Editing a nanobody against an archaeal OB fold protein

The target is an Ssb-like OB fold protein from a Candidatus Bathyarchaeota archaeon, with a fold commonly used to hold single-stranded DNA.

Target sequence: MPTPQPLEQERYQKKQQIDNLRFGMKGIDVKAKIVEVPPIKPGITRWGTECYVSNAMIADETGSIRLSLWNKQIDKVRVGDEVELTNCSVSRFAGQPQLRLRRKSTMSVINHLQREAS

Starting nanobody: QVQLQESGGGLVQAGGSLTLSCAVSGLTSDSVAIGWFRQAPGKEREFVAAIIWNVGLTYYTDSVKGRFTISRDNAKNTVFLQMNSLKPEDTAVYYCAADVRLRSGAFSSEGLYDYWGQGTQVTVSS

This is the structural model for those sequences.
Amino acid sequence: MPTPQPLEQERYQKKQQIDNLRFGMKGIDVKAKIVEVPPIKPGITRWGTECYVSNAMIADETGSIRLSLWNKQIDKVRVGDEVELTNCSVSRFAGQPQLRLRRKSTMSVINHLQREAS
Amino acid sequence: QVQLQESGGGLVQAGGSLTLSCAVSGLTSDSVAIGWFRQAPGKEREFVAAIIWNVGLTYYTDSVKGRFTISRDNAKNTVFLQMNSLKPEDTAVYYCAADVRLRSGAFSSEGLYDYWGQGTQVTVSS
């Protein structure tokens, strides 16, 4: 009997390195640092309500990935923060993988990285 | 507009040390990755090490872990590669490169790096 598909094995792992993230993965946990939080962009939901988005970049020692932050989520992080994310999914945006927080996801700031001396 | 200039290459005996520098100009943001790659004669260019400038995260290929250290000096816009315990197999032209787009991907992927220096030769003799 052939062994289970690699995707099935990845579903059972909670924590993932960023270079292992693939489209369609769900229920994943990531520990990473915030590298970029672009200026917020206003938007409108399909129901006509206002929202605000920032497509932050997060990174670990293996790679980097965009993280969609919405509304109050944006205010919780700053560049240099180390964050722990739970129950995330990987989706496609502009042909690239992007990490998304779902309803049951959490984002916790673990450490603030002090800015390096100039 | 971004420019990278390597320096510090040269001839060194096996077991010796050398520090490479990469002077970076033209950056408009500190949310960039700077990587070192190397190419030995007759071989494909390979990843050596990378650093994310603003947060200090580093990544190394396995063959250099414990021997090489990548670092930066923010005041001088310079990235360093400290190479210790050098081996003849480390002989190569070393290139620094910049990923200023910060696209999703592995730091070892050449395709992420938008700008490249001209290279500096490192020769390790027995």

Numbering is sequential along each chain, with no antibody scheme applied. The site on the target spans strands carrying Lys33, Val35 and Met57, an acidic turn around Asp60 and Glu61, and a patch where Ile65 and Pro97 lie near the helical Ile18 and Asp19. The nanobody's CDR1 and CDR2 loops meet the Val35 side, while CDR3 runs past target Ser64 toward Pro97. All structures and binding effects here are computed, and only experiments could confirm them.

Each mutant is made from the best design so far, called the parent sequence, and compared with it.

1. What does S104Y/A106N do in CDR3? It comes out behind in the prediction. Binder Ser104 rests against target Ile65 and Pro97 and hydrogen bonds to the backbone of Arg66 and Pro97, while Ala106 only grazes the target. Both replacements are larger, but the mutant has no reliable modelled pose, so the contacts cannot explain the loss.

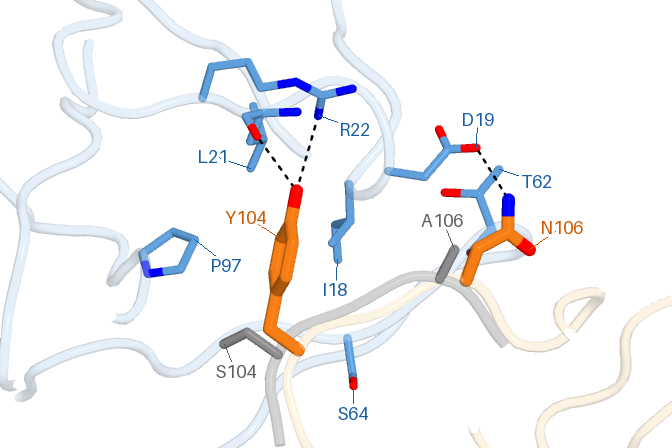
S104Y/A106N near target Ile18, Asp19 and Pro97, with old side chains gray, new ones orange and target residues blue. These views use one predicted model apiece and draw its polar contacts as dashes; some don't hold up in repeat predictions, and the text doesn't count them.

2. How does L57A/Y59H/R103L fare? It is predicted to bind worse. In CDR2, Leu57 lies across target Lys33 and Ala59 through Glu61, and Tyr59 leans on target Glu61. In CDR3, Arg103 bonds through its backbone to target Ser64. Shrinking both CDR2 side chains may leave the turn poorly covered, although the mutant cannot be placed with confidence.

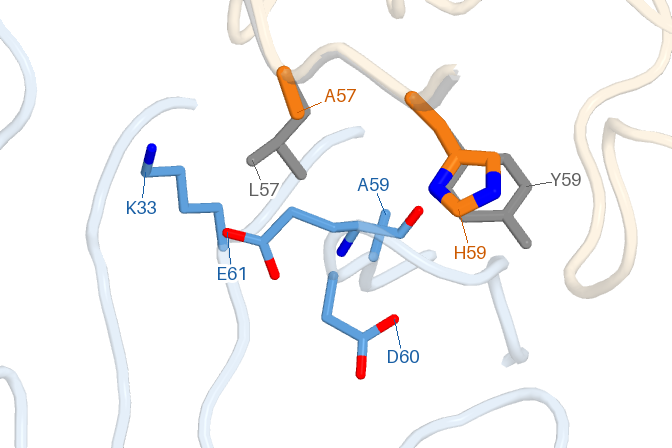
Y59H/L57A overlaid on the parent's pose, beside target Lys33, Ala59, Asp60 and Glu61.

3. What about N54M/Y59K/R103L, spread over CDR2 and CDR3? Predicted binding is reduced, and no clear pose emerges. Binder Asn54 hydrogen bonds to the backbone of target Val35, a job methionine is ill equipped for. Lysine might seem a natural partner for target Glu61, but any attraction it adds fails to carry this combination.

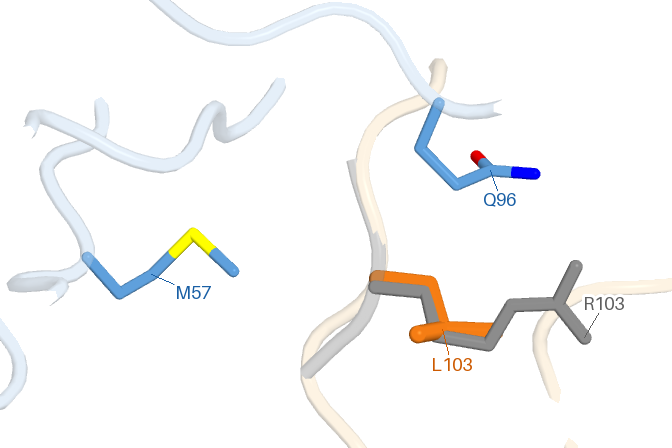
R103L placed on the parent's pose, with target Met57 and Gln96.

4. What follows from L102M/S104Y/F107P in CDR3? It is predicted to boost binding greatly and becomes the parent sequence. Tyr104 keeps serine's packing against target Ile65 and Pro97, adds Ile18, and hydrogen bonds to Arg22 and the backbone of Ile18, Asp19 and Leu21. A hydrophobic ring tipped with a hydroxyl suits this mixed patch. Binder Met102 retains target Met57 but leaves Val35, and Pro107 gives up phenylalanine's packing on the turn and its backbone bond to target Thr62. Tyrosine looks like the main gain, yet it also appears in the first mutant, so its benefit probably depends on its neighbours.

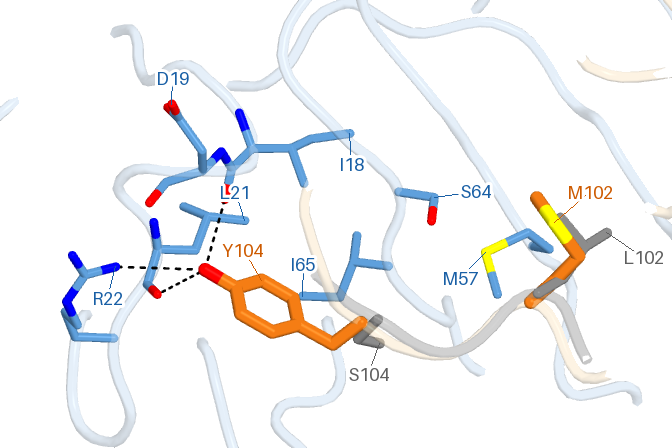
S104Y/L102M among target Ile18, Asp19, Leu21, Arg22, Met57 and Ile65.

5. How does I52M/V55H play out in CDR2? The mutant is much less likely to bind, by the model, and its position is uncertain. Binder Ile52 and Val55 both press on target Val35, with Val55 also meeting Lys33. Flexible methionine and polar histidine may fit this hydrophobic spot less snugly than the compact, branched pair.

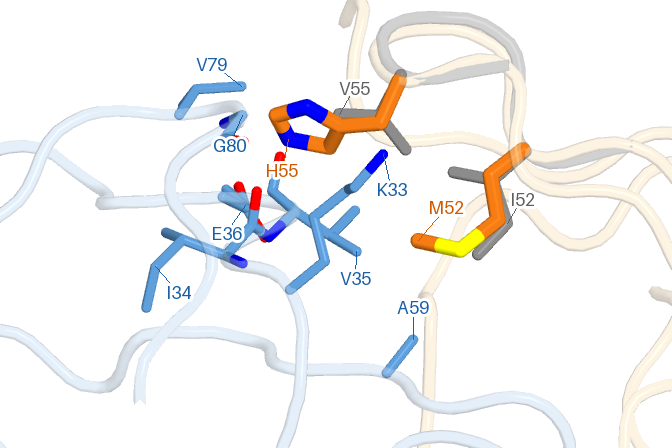
V55H/I52M superimposed on the parent's pose, around target Lys33, Val35 and Val79.

6. What happens with M102G alone? Predicted binding is sharply reduced, with no dependable pose. Glycine removes the CDR3 side chain that lies against target Met57 and also loosens the backbone. Either effect could be responsible, but this single edit shows that the position matters to the prediction.

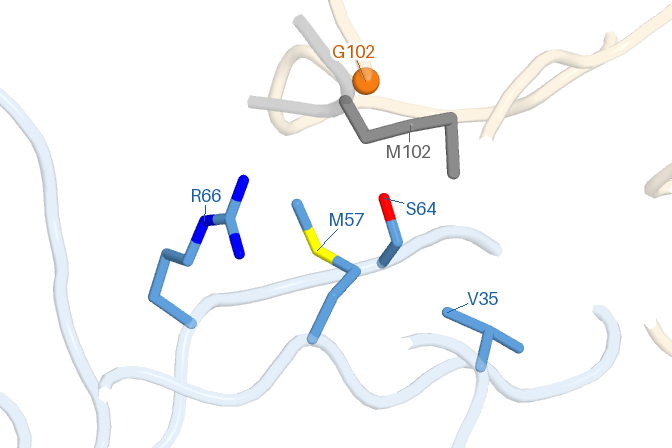
M102G beside target Val35, Met57, Ser64 and Arg66.

7. And G105D, further along CDR3? It comes out far behind in the prediction. Binder Gly105 shares a backbone-to-backbone hydrogen bond with target Ser64. The mutant yields no convincing complex, plausibly because such a close approach leaves little room for a side chain, especially a charged one.

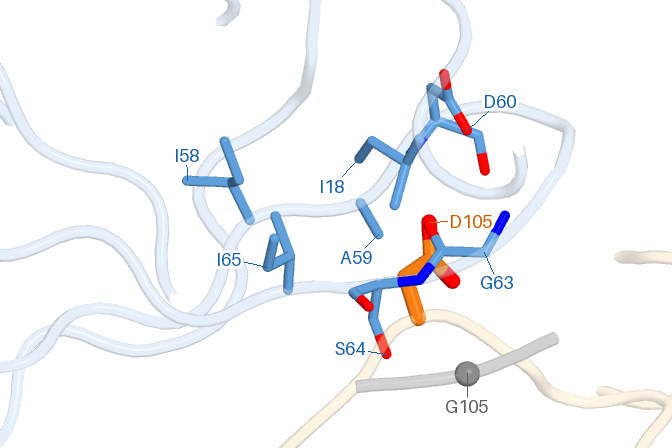
G105D set onto the parent's pose, near target Gly63, Ser64 and Ile65.

8. What does A33R do in CDR1? Predicted binding is improved, and the edit joins the parent sequence. Alanine has no lasting target contact, whereas the longer arginine just reaches target Gly63 and Ser64. The benefit may be indirect, because CDR3 shifts its contacts: Tyr104 gains a backbone bond to target Gln96 and Pro107 settles against target Thr62, while Arg103 and Gly105 lose their backbone bonds to target Ser64.

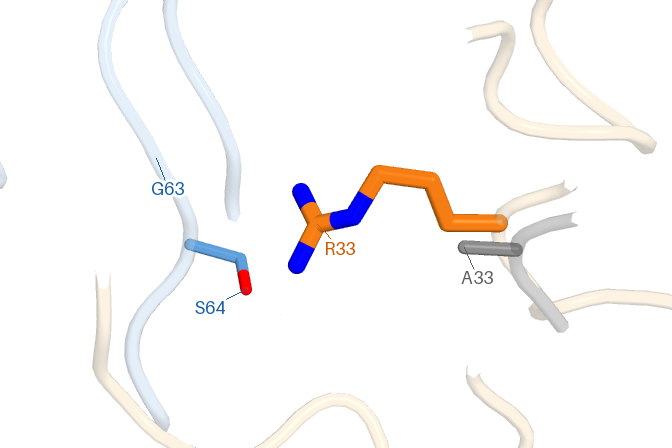
A33R next to target Gly63 and Ser64.

9. How does R33K/Y104V compare? It is predicted to bind far worse. Binder Lys33 still brushes target Ser64, but Val104 keeps only Ile65 of tyrosine's target partners. Valine has neither the reach nor the hydroxyl to engage the helix, which is the likeliest explanation. Elsewhere, packing on target Glu36 and Met57 disappears, and gains at Asp60 and Ser64 do not compensate.

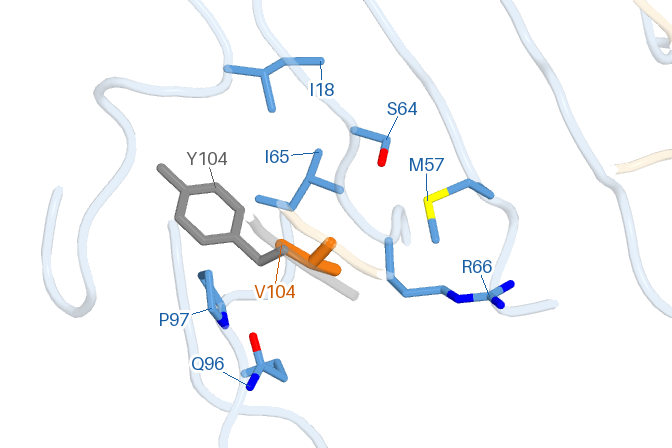
Y104V with target Ile18, Ile65, Gln96 and Pro97.

10. What comes of I52L/Y104V? The pair is predicted to diminish binding greatly, and the model finds no settled arrangement. Leucine changes the branching of a side chain that rests on target Val35, while valine again removes the tyrosine ring. Two large losses sharing Y104V point toward that edit, though neither isolates it.

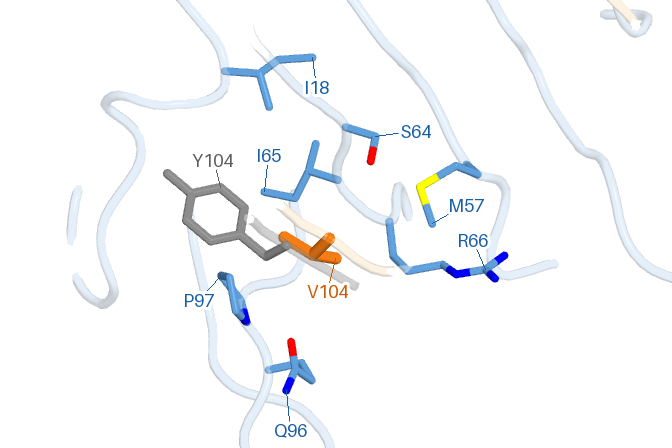
Y104V amid target Ile18, Ser64, Ile65 and Pro97.

11. Where does V55I/A106N land? It comes out ahead in the prediction, and both edits are carried forward. In CDR2, Ile55 keeps valine's contacts with target Lys33 and Val35 using a little more hydrocarbon. In CDR3, Asn106 hydrogen bonds to target Asp19, where alanine merely skimmed Thr62. Either edit could supply the gain. The parent sequence now contains both edits from the first mutant, a sign of how much the surrounding residues matter.

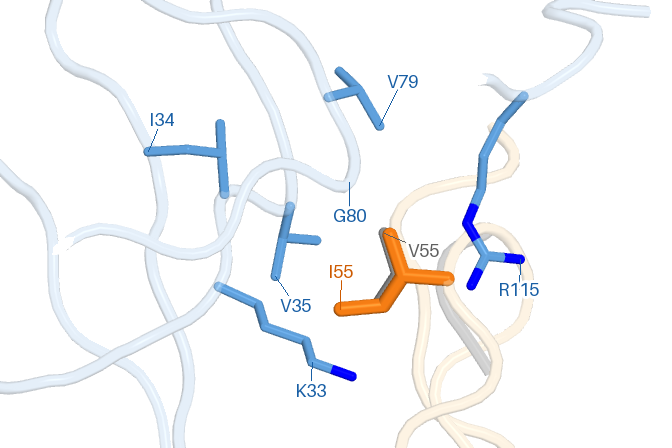
V55I near target Lys33, Val35, Val79 and Gly80.

12. What does S31Y/N54L/Y104W do across the three CDRs? By the model, this mutant is far less likely to bind, and its pose is unresolved. Tyrosine adds bulk where binder Ser31 meets target Glu36, and leucine cannot reproduce Asn54's bond to the target Val35 backbone. Tryptophan stays aromatic but is wider than Tyr104 and lacks its hydroxyl. Any of these could contribute.

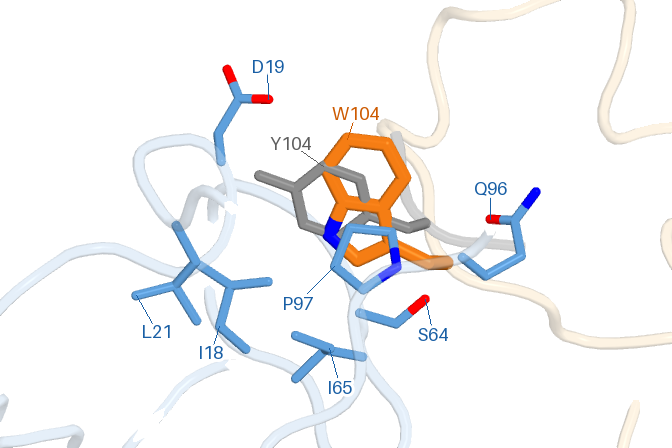
Y104W beside target Ile18, Asp19, Leu21, Ile65 and Pro97.

13. How does L57V alone affect CDR2? It is predicted to diminish binding. Binder Leu57 now sits against target Ala59 and Asp60, whereas valine makes only glancing contact with Lys33 and Asp60. Neighbouring binder Ile55 also loses its packing on target Lys33. Valine is still hydrophobic, so reach appears to be what counts.

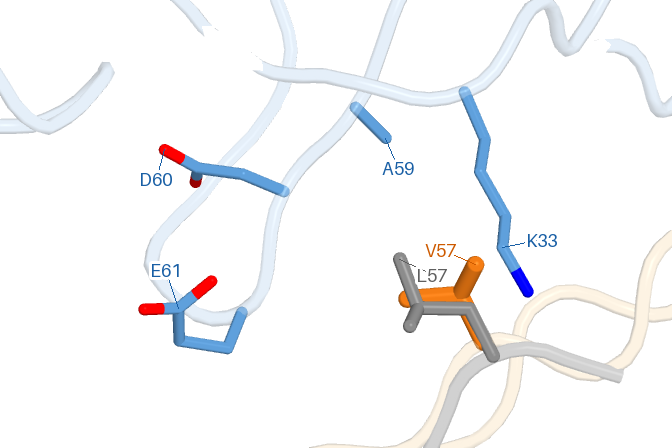
L57V facing target Lys33, Ala59, Asp60 and Glu61.

14. What is the effect of R33V/Y59H? Predicted binding is greatly reduced. In this parent sequence, binder Arg33 hydrogen bonds to target Ser64, and valine loses touch altogether. Binder Tyr59 bonds to the target Asp60 backbone and covers Glu61 and Thr62, while histidine bonds to and packs against Glu61 alone. Binder Pro107 also leaves Thr62. A looser hold on the turn may outweigh the contacts CDR3 regains with target Val35 and Ser64.

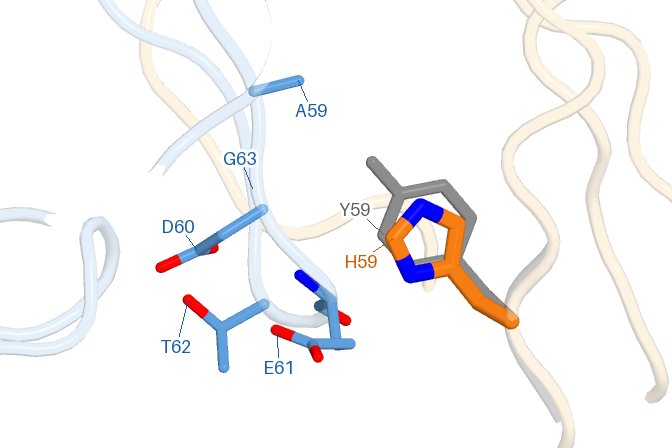
Y59H along target Asp60, Glu61 and Thr62.

15. How does I52V/G56L/R101K turn out? Predicted binding is essentially unchanged, so the parent sequence stays. Val52 meets target Val35 as isoleucine does, and binder Met102 picks up contact there too. Binder position 56 makes no steady contact with either residue, and position 101 only brushes target Met57 before and after, which probably explains the tolerance.

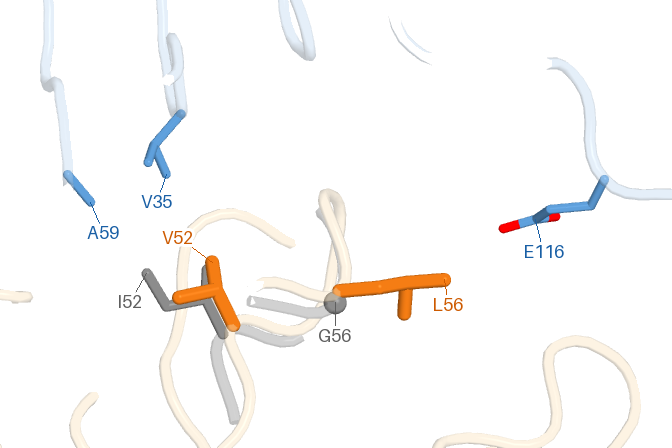
I52V/G56L with target Val35, Ala59 and Glu116.

16. What about I52V/I55F in CDR2? It is predicted to bind much worse, without a trustworthy pose. Both isoleucines contact target Val35, and Ile55 also meets target Lys33. Since I52V is tolerated in the previous mutant, suspicion falls on phenylalanine, whose ring may be too bulky here.

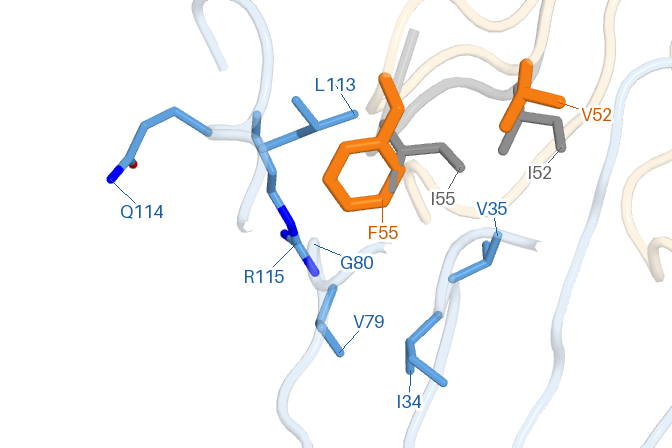
I55F/I52V near target Ile34, Val35, Val79 and Gly80.

The best design overall is mutant 11, which carries A33R/V55I/L102M/S104Y/A106N/F107P. It is predicted to bind far better than the starting nanobody, with a confidently modelled interface.

Final sequence: QVQLQESGGGLVQAGGSLTLSCAVSGLTSDSVRIGWFRQAPGKEREFVAAIIWNIGLTYYTDSVKGRFTISRDNAKNTVFLQMNSLKPEDTAVYYCAADVRMRYGNPSSEGLYDYWGQGTQVTVSS

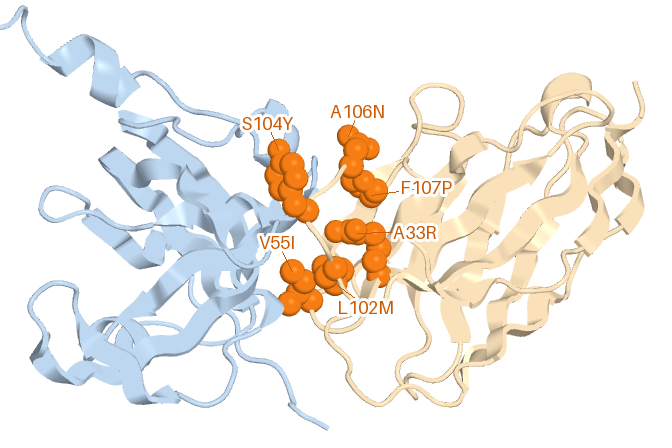
The final complex, with the target pale blue, the binder pale orange and side chains that differ from the start as orange spheres.

So what does this target want from a binder? In CDR3, the predictions favor tyrosine at 104, packed against target Ile18, Ile65 and Pro97 and hydrogen bonded to the backbone around the helix. Its advantage appears in company with Met102, on target Met57, and Pro107, on target Thr62 and Gly63. The favored loop also keeps glycine at 105 and offers a hydrogen-bonding asparagine at 106 to target Asp19.

In CDR1 and CDR2, the predictions favor a long arginine at 33 reaching target Ser64, and branched aliphatic side chains at 52 and 55 around target Val35, whose backbone pairs with binder Asn54. Leucine at 57 and tyrosine at 59 provide the length to cover the target's acidic turn.

The clearest things to avoid, by the model, are removing the side chain at binder position 102, putting aspartate at 105 and shortening Leu57. Combined edits also argue against rings at 55, histidine or lysine at 59, hydrophobic replacements for Asn54, and valine or tryptophan in place of Tyr104.